Interviewer: The target is the transcriptional regulator MntR, with this sequence: MGLSQSVEDYLKAIYVLHTEGDKATTTNIANALDVSSASVTNMLKRLAKMNLLEYESYKGAKLTSAGNKIALEILRHHRLLELYLKEIMGYSWDEVHDEAEKLEHHISEQFEDRIAELLNNPTYDPHGDPIPSKDGVMPRMAHLSISEAEENVRYIIGRVKDQDPELLRYLEKIGVLPGVKIEVTEKAPFNGPVKIRLENDIEQMLGQAVASEVYLIEAEK

The starting minibinder is: MSEVQRRHNREVGTGNRDAQVLVYFFDYLLKNGHNRDSKIMQGALALARLVHRPSYDFMVRELAR

This is the structural model for those sequences.
Amino acid sequence: MGLSQSVEDYLKAIYVLHTEGDKATTTNIANALDVSSASVTNMLKRLAKMNLLEYESYKGAKLTSAGNKIALEILRHHRLLELYLKEIMGYSWDEVHDEAEKLEHHISEQFEDRIAELLNNPTYDPHGDPIPSKDGVMPRMAHLSISEAEENVRYIIGRVKDQDPELLRYLEKIGVLPGVKIEVTEKAPFNGPVKIRLENDIEQMLGQAVASEVYLIEAEK
Amino acid sequence: MSEVQRRHNREVGTGNRDAQVLVYFFDYLLKNGHNRDSKIMQGALALARLVHRPSYDFMVRELAR
Repeated sequence: MGLSQSVEDYLKAIYVLHTEGDKATTTNIANALDVSSASVTNMLKRLAKMNLLEYESYKGAKLTSAGNKIALEILRHHRLLELYLKEIMGYSWDEVHDEAEKLEHHISEQFEDRIAELLNNPTYDPHGDPIPSKDGVMPRMAHLSISEAEENVRYIIGRVKDQDPELLRYLEKIGVLPGVKIEVTEKAPFNGPVKIRLENDIEQMLGQAVASEVYLIEAEK
Repeated sequence: MSEVQRRHNREVGTGNRDAQVLVYFFDYLLKNGHNRDSKIMQGALALARLVHRPSYDFMVRELAR
């Protein structure tokens, strides 16, 4: 805990943007952190001076090795806290992000170690996002969205990319949660809605905006 | 700040950030009706015991009131 909370938030946001395939531009960072573009510009200059990132005006920020290490450490704090809040403290999965954001900068490595021990050294958080190891190794990420899934093939819901609380509450209401078995039964043409079947023959219709945010892994035979 | 947090801070102090997080969790659980028999409360106590023994001792005493 030798760096300011703001520095840590920026490094984490830049890392996450990159893992999602986005450029870490001033605009994308500003949107991710809900801050002004002027604030982002000032912080990027500061972080570059600290040798935590390099900034290229057309490609955005790129973390150095040191910046990447810090980002992974805070991301590990965040995702372990989310899982602890969900599994131990009884929070719903739409509530855990905001609470973890409040707390992640204030816990020690010892605190983190004890959380990990109590959770049996987990590799995925409540949303199915990988938890970085202490060595900075990321577990595999589910890549196949419901939008891209093959019809009449059994899958398991693995990860939800967008963590908007309203989306998460909706997904919970309709039973679309990590670990749940799912099959796409019909895809309407021209980017139309997707019909899915869940456990106990529960059927739902998903618009593409939702279907593209939920990722799958193959079911065991 | 809750009464529980104030009592904790008088007995344990305010200088340990982990302790502040632990009592924040503890207070949350009390406000949501958990007691010493709750699995969730036992999880919070287990964490406190491993992380900061003075806060754990405070929590045990608080639950006995």

All structures here, and all gains, losses and ties, are computed rather than measured.

The first round pairs Y28M with A44Y in the binder. What happens?

Designer: Predicted binding is reduced. Y28, in the binder's second helix, originally rests against target M89 and Y91, while A44, in the third, grazes target Y84. The variant has no reliable placement, and neither replacement can be blamed alone. The starting design remains the template, the best so far.

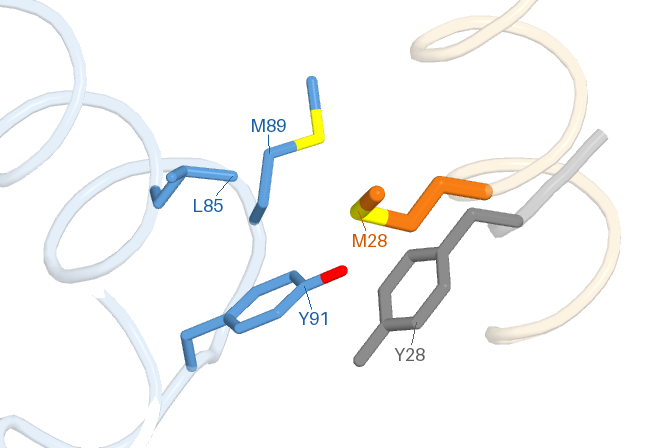
Y28M is shown near target L85, M89 and Y91, with the old side chain gray, the new one orange and target residues blue. Throughout, dashed lines are the polar contacts of just the one model drawn; the description keeps to bonds found in a majority of the models.

Interviewer: What about I40P, in the third helix?

Designer: It is predicted to improve binding greatly and becomes the template. Isoleucine leans on target I88, whereas proline only brushes I88 and M89. Elsewhere, binder D18 gains packing against target S108, and binder Y24 against target E99. Proline's constrained backbone may help position the helix, since its own contacts hardly explain the gain.

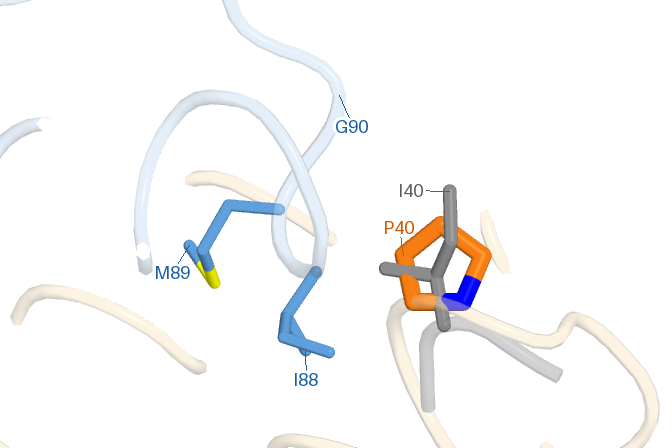
I40P is shown beside target I88, M89 and G90.

Interviewer: And A44F?

Designer: Predicted binding is improved, so F44 is kept. Where alanine scarcely reaches target Y84, phenylalanine lies against target M89. The larger ring probably covers more of this hydrophobic patch.

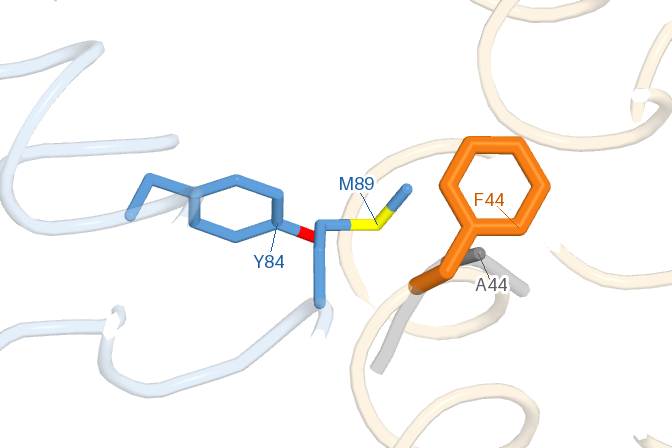
A44F appears with target Y84 and M89.

Interviewer: What does restoring isoleucine with P40I do?

Designer: It is predicted to impair binding severely. Proline contacts target M89 in this template, and so does isoleucine, but the backbone of binder G43 loses its hydrogen bond to target Y84. That again suggests a role in backbone geometry for P40, which stays.

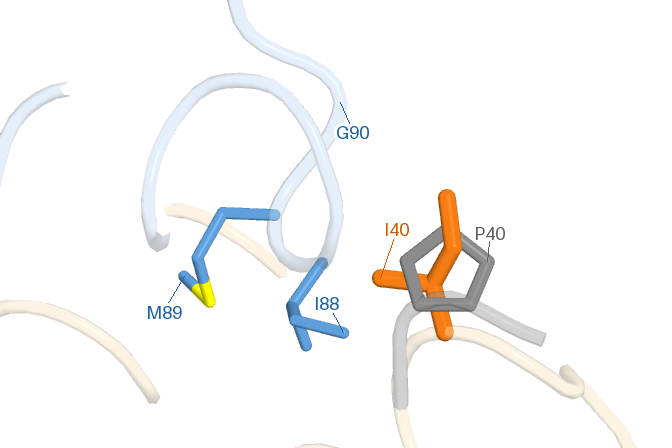
P40I is drawn with target I88, M89 and G90.

Interviewer: How do D18E and A46L fare together?

Designer: Predicted binding falls sharply, and both are dropped. D18, in the second helix, hydrogen bonds to the backbone and side chain of target S108 and sits against F111. A46, in the third, just reaches target L118. Glutamate may be too long for that arrangement, but the variant's placement is uncertain and leucine could also be responsible.

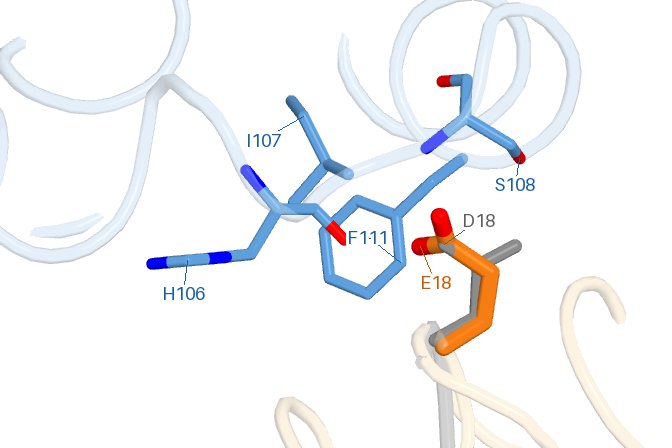
D18E is overlaid on the template's pose beside target H106, I107, S108 and F111.

Interviewer: What comes of N32R?

Designer: Predicted binding is essentially unchanged. Neither side chain at this second-helix position keeps a lasting contact with the target, so the added charge apparently finds no partner. The template retains N32.

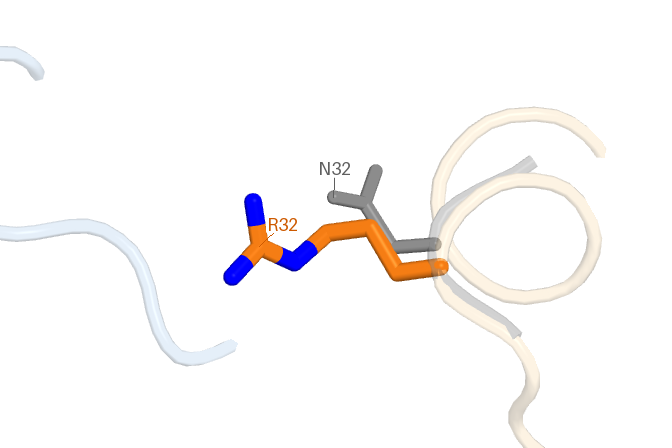
N32R is shown with no target residue close enough to draw.

Interviewer: The next round is Y28R. How does it go?

Designer: This replacement is predicted to be harmful, and Y28 stays. Arginine trades tyrosine's packing against target Y91 for a salt bridge with target E99, while binder F25 loses touch with target Y84. The charge pair seems not to repay the lost aromatic contacts.

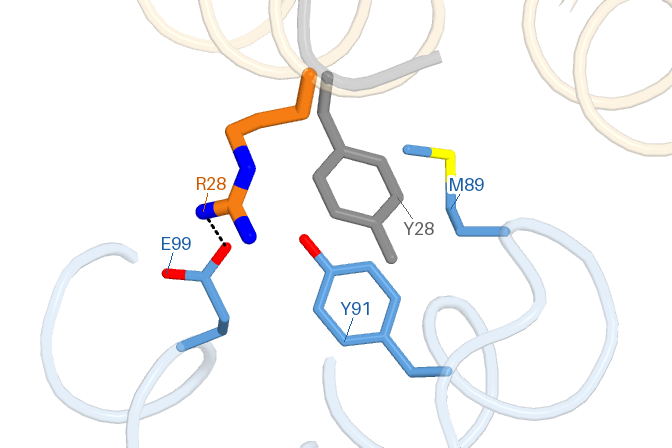
Y28R appears among target M89, Y91 and E99.

Interviewer: And the opposite charge, Y28E?

Designer: Predicted binding is greatly reduced, so the template stands. Glutamate only skims target Y91. Binder D18 and Y24 lose their packing against target S108 and E99, respectively, and the bond from binder G43 to target Y84 disappears. A flexible acid is probably a poor substitute for a broad ring.

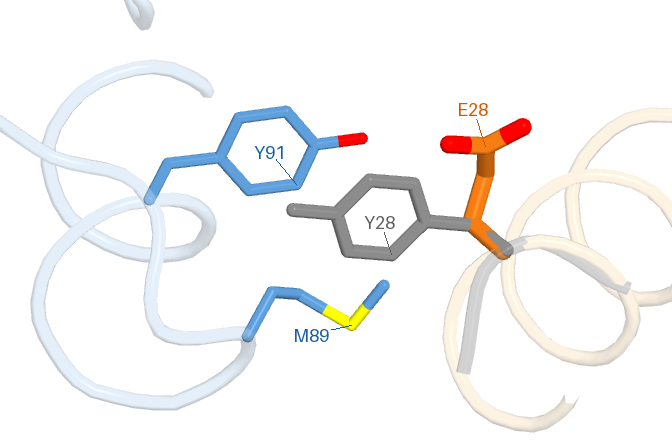
Y28E is shown beside target M89 and Y91.

Interviewer: What about the uncharged Y28Q?

Designer: It too is predicted to be very harmful and is discarded. Glutamine makes little contact with target Y91, and target Y84 loses both its packing with binder F25 and its bond to binder G43. With positive, negative and neutral replacements all falling short, the missing ring is the likeliest common cause.

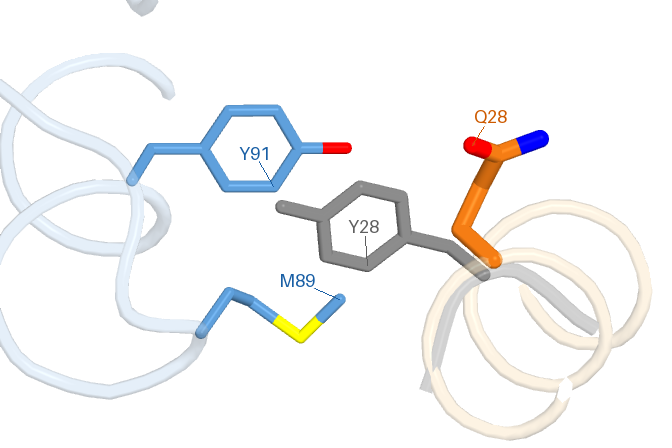
Y28Q is drawn with target M89 and Y91.

Interviewer: What does D18M do?

Designer: It is predicted to impair binding greatly, and D18 is retained. No dependable bound arrangement emerges. Methionine cannot reproduce aspartate's hydrogen bonds to target S108, so this single replacement suggests that they help anchor the binder on that loop.

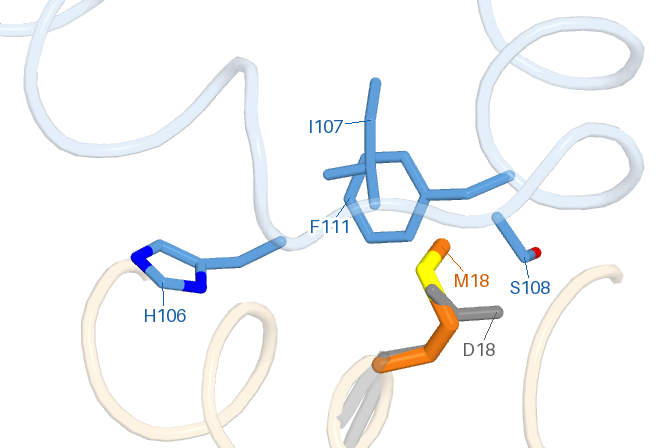
D18M is laid onto the template's pose near target H106, I107, S108 and F111.

Interviewer: How about L47Y with V51Y, both in the third helix?

Designer: Predicted binding drops steeply, and neither is kept. L47 nestles among target Y84, F111, R114, I115 and L118, with V51 alongside on target F111 and R114. Bulky tyrosines may overcrowd this surface, though the variant cannot be placed reliably and their effects are not separated.

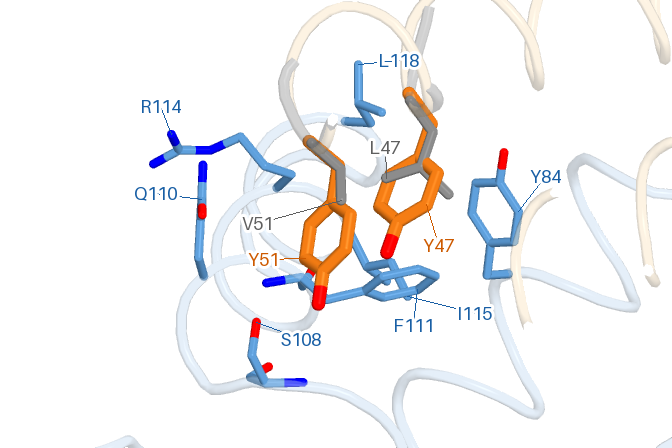
L47Y and V51Y are overlaid on the template's pose with target Y84, S108, Q110, F111, R114, I115 and L118.

Interviewer: And R17S with F25L, in the second helix?

Designer: The pair is predicted to be helpful, and both enter the template. Arginine hydrogen bonds to target H106; serine bonds to that residue's backbone and also packs against it. Leucine keeps phenylalanine's contacts with target M89 and L103 but gives up Y84, L85 and F111. Smaller side chains may let the helix settle more comfortably, but neither can be credited alone.

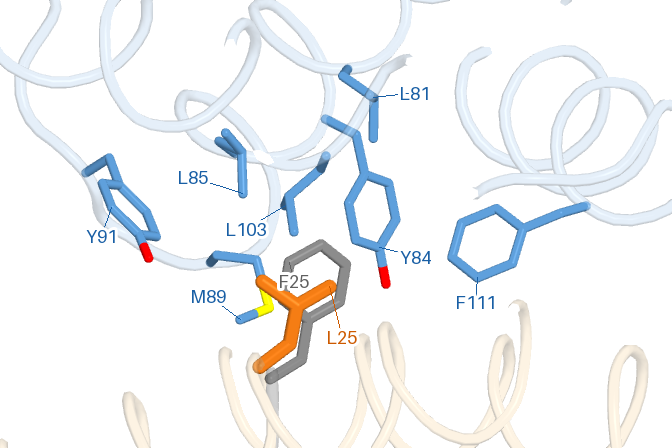
F25L appears among target L81, Y84, L85, M89, Y91, L103 and F111.

Interviewer: What follows from F44W?

Designer: Predicted binding is reduced, so F44 remains. Tryptophan keeps the contact with target M89 and adds Y84 and F111, while binder L25 gains target L85. However, binder P40 parts from target M89, and binder G43 and L47 lose their hold on target Y84. The bigger ring appears to gain contacts at its neighbours' expense.

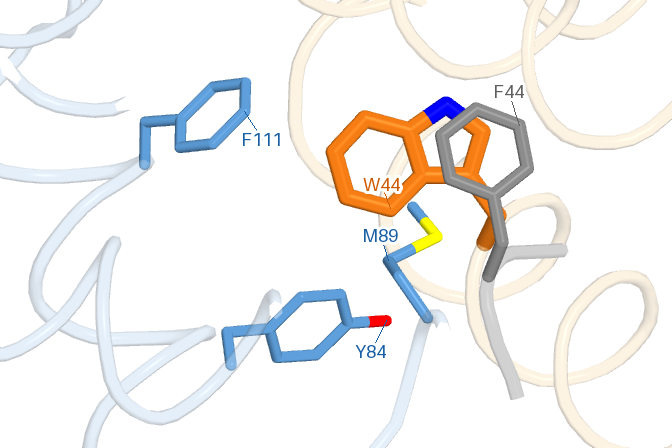
F44W is shown with target Y84, M89 and F111.

Interviewer: How does V51L compare?

Designer: It is predicted to be harmless but no real help, and V51 stays. Leucine adds target Q110 to valine's contacts with F111 and R114. Meanwhile, the backbones of binder G43 and L50 lose their hydrogen bonds to target Y84 and Q110, respectively. The gain and losses may cancel.

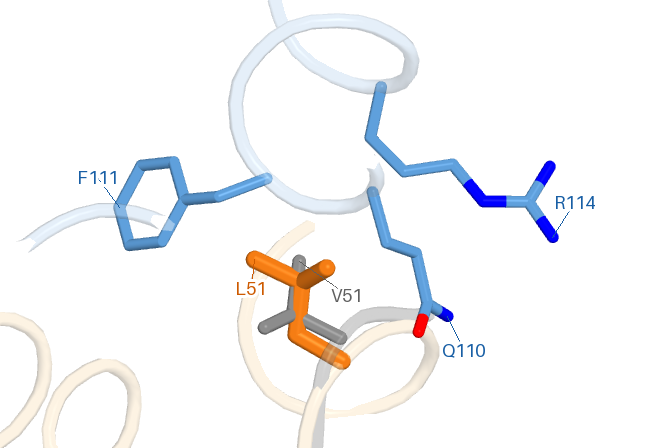
V51L is drawn beside target Q110, F111 and R114.

Interviewer: What about S17N?

Designer: Predicted binding stays about level, and the template keeps S17. Asparagine still lies against target H106 but lacks serine's hydrogen bond to its backbone, which suggests that this bond is dispensable.

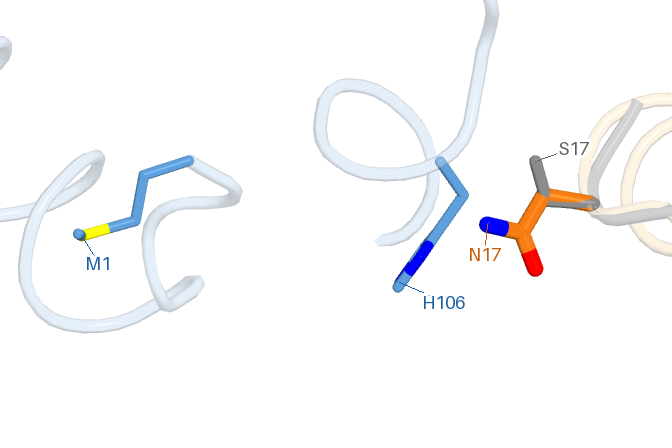
S17N appears with target M1 and H106.

Interviewer: And L29H, in the second helix?

Designer: It is predicted to impair binding badly and is not kept. Histidine meets target M89 as leucine does, and binder Y28 now touches that methionine too. But binder L25 loses target L103, binder P40 loses target M89, and binder G43 no longer bonds to target Y84. A polar ring on this greasy patch may unsettle both helices.

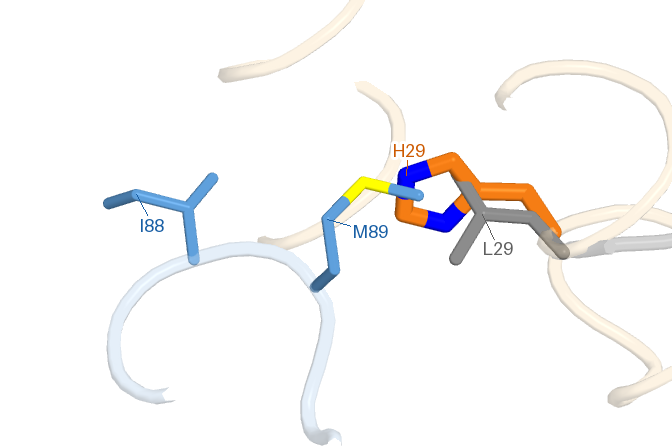
L29H is shown beside target I88 and M89.

Interviewer: Which design comes out best overall?

Designer: The one carrying R17S, F25L, I40P and A44F, whose predicted binding is greatly improved over the start, with a confidently modelled interface. Its sequence is: MSEVQRRHNREVGTGNSDAQVLVYLFDYLLKNGHNRDSKPMQGFLALARLVHRPSYDFMVRELAR

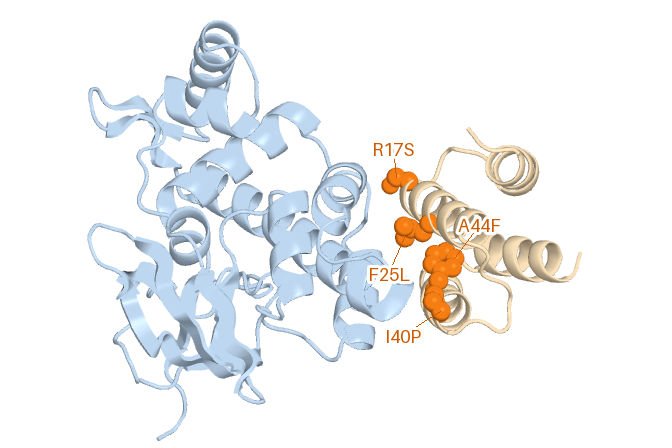
The whole complex shows the target in pale blue and the binder in pale orange, with the side chains from R17S, F25L, I40P and A44F as orange spheres.

Interviewer: What does this target want from a binder?

Designer: The predictions favor hydrophobic packing flanked by polar anchors. Binder L25, L29, P40 and F44 gather around target M89, with proline strongly preferred to isoleucine at 40, and phenylalanine preferred to alanine or tryptophan at 44. Aliphatic V21, L22, L47 and V51 on the binder cover target F111, and binder Y28 offers target Y91 an aromatic ring.

For anchors, they favor aspartate at binder position 18, hydrogen bonded to target S108. The model also has binder Y24 bonding to target E99, and the backbones of binder G43 and L50 to target Y84 and Q110, though those binder positions are not varied. The binder tolerates asparagine at 17, arginine at 32 and leucine at 51.

The predictions argue against methionine at 18, charged or amide side chains at 28, histidine at 29, and tyrosines at 47 and 51 together. They also disfavor added bulk that costs neighbouring residues their contacts.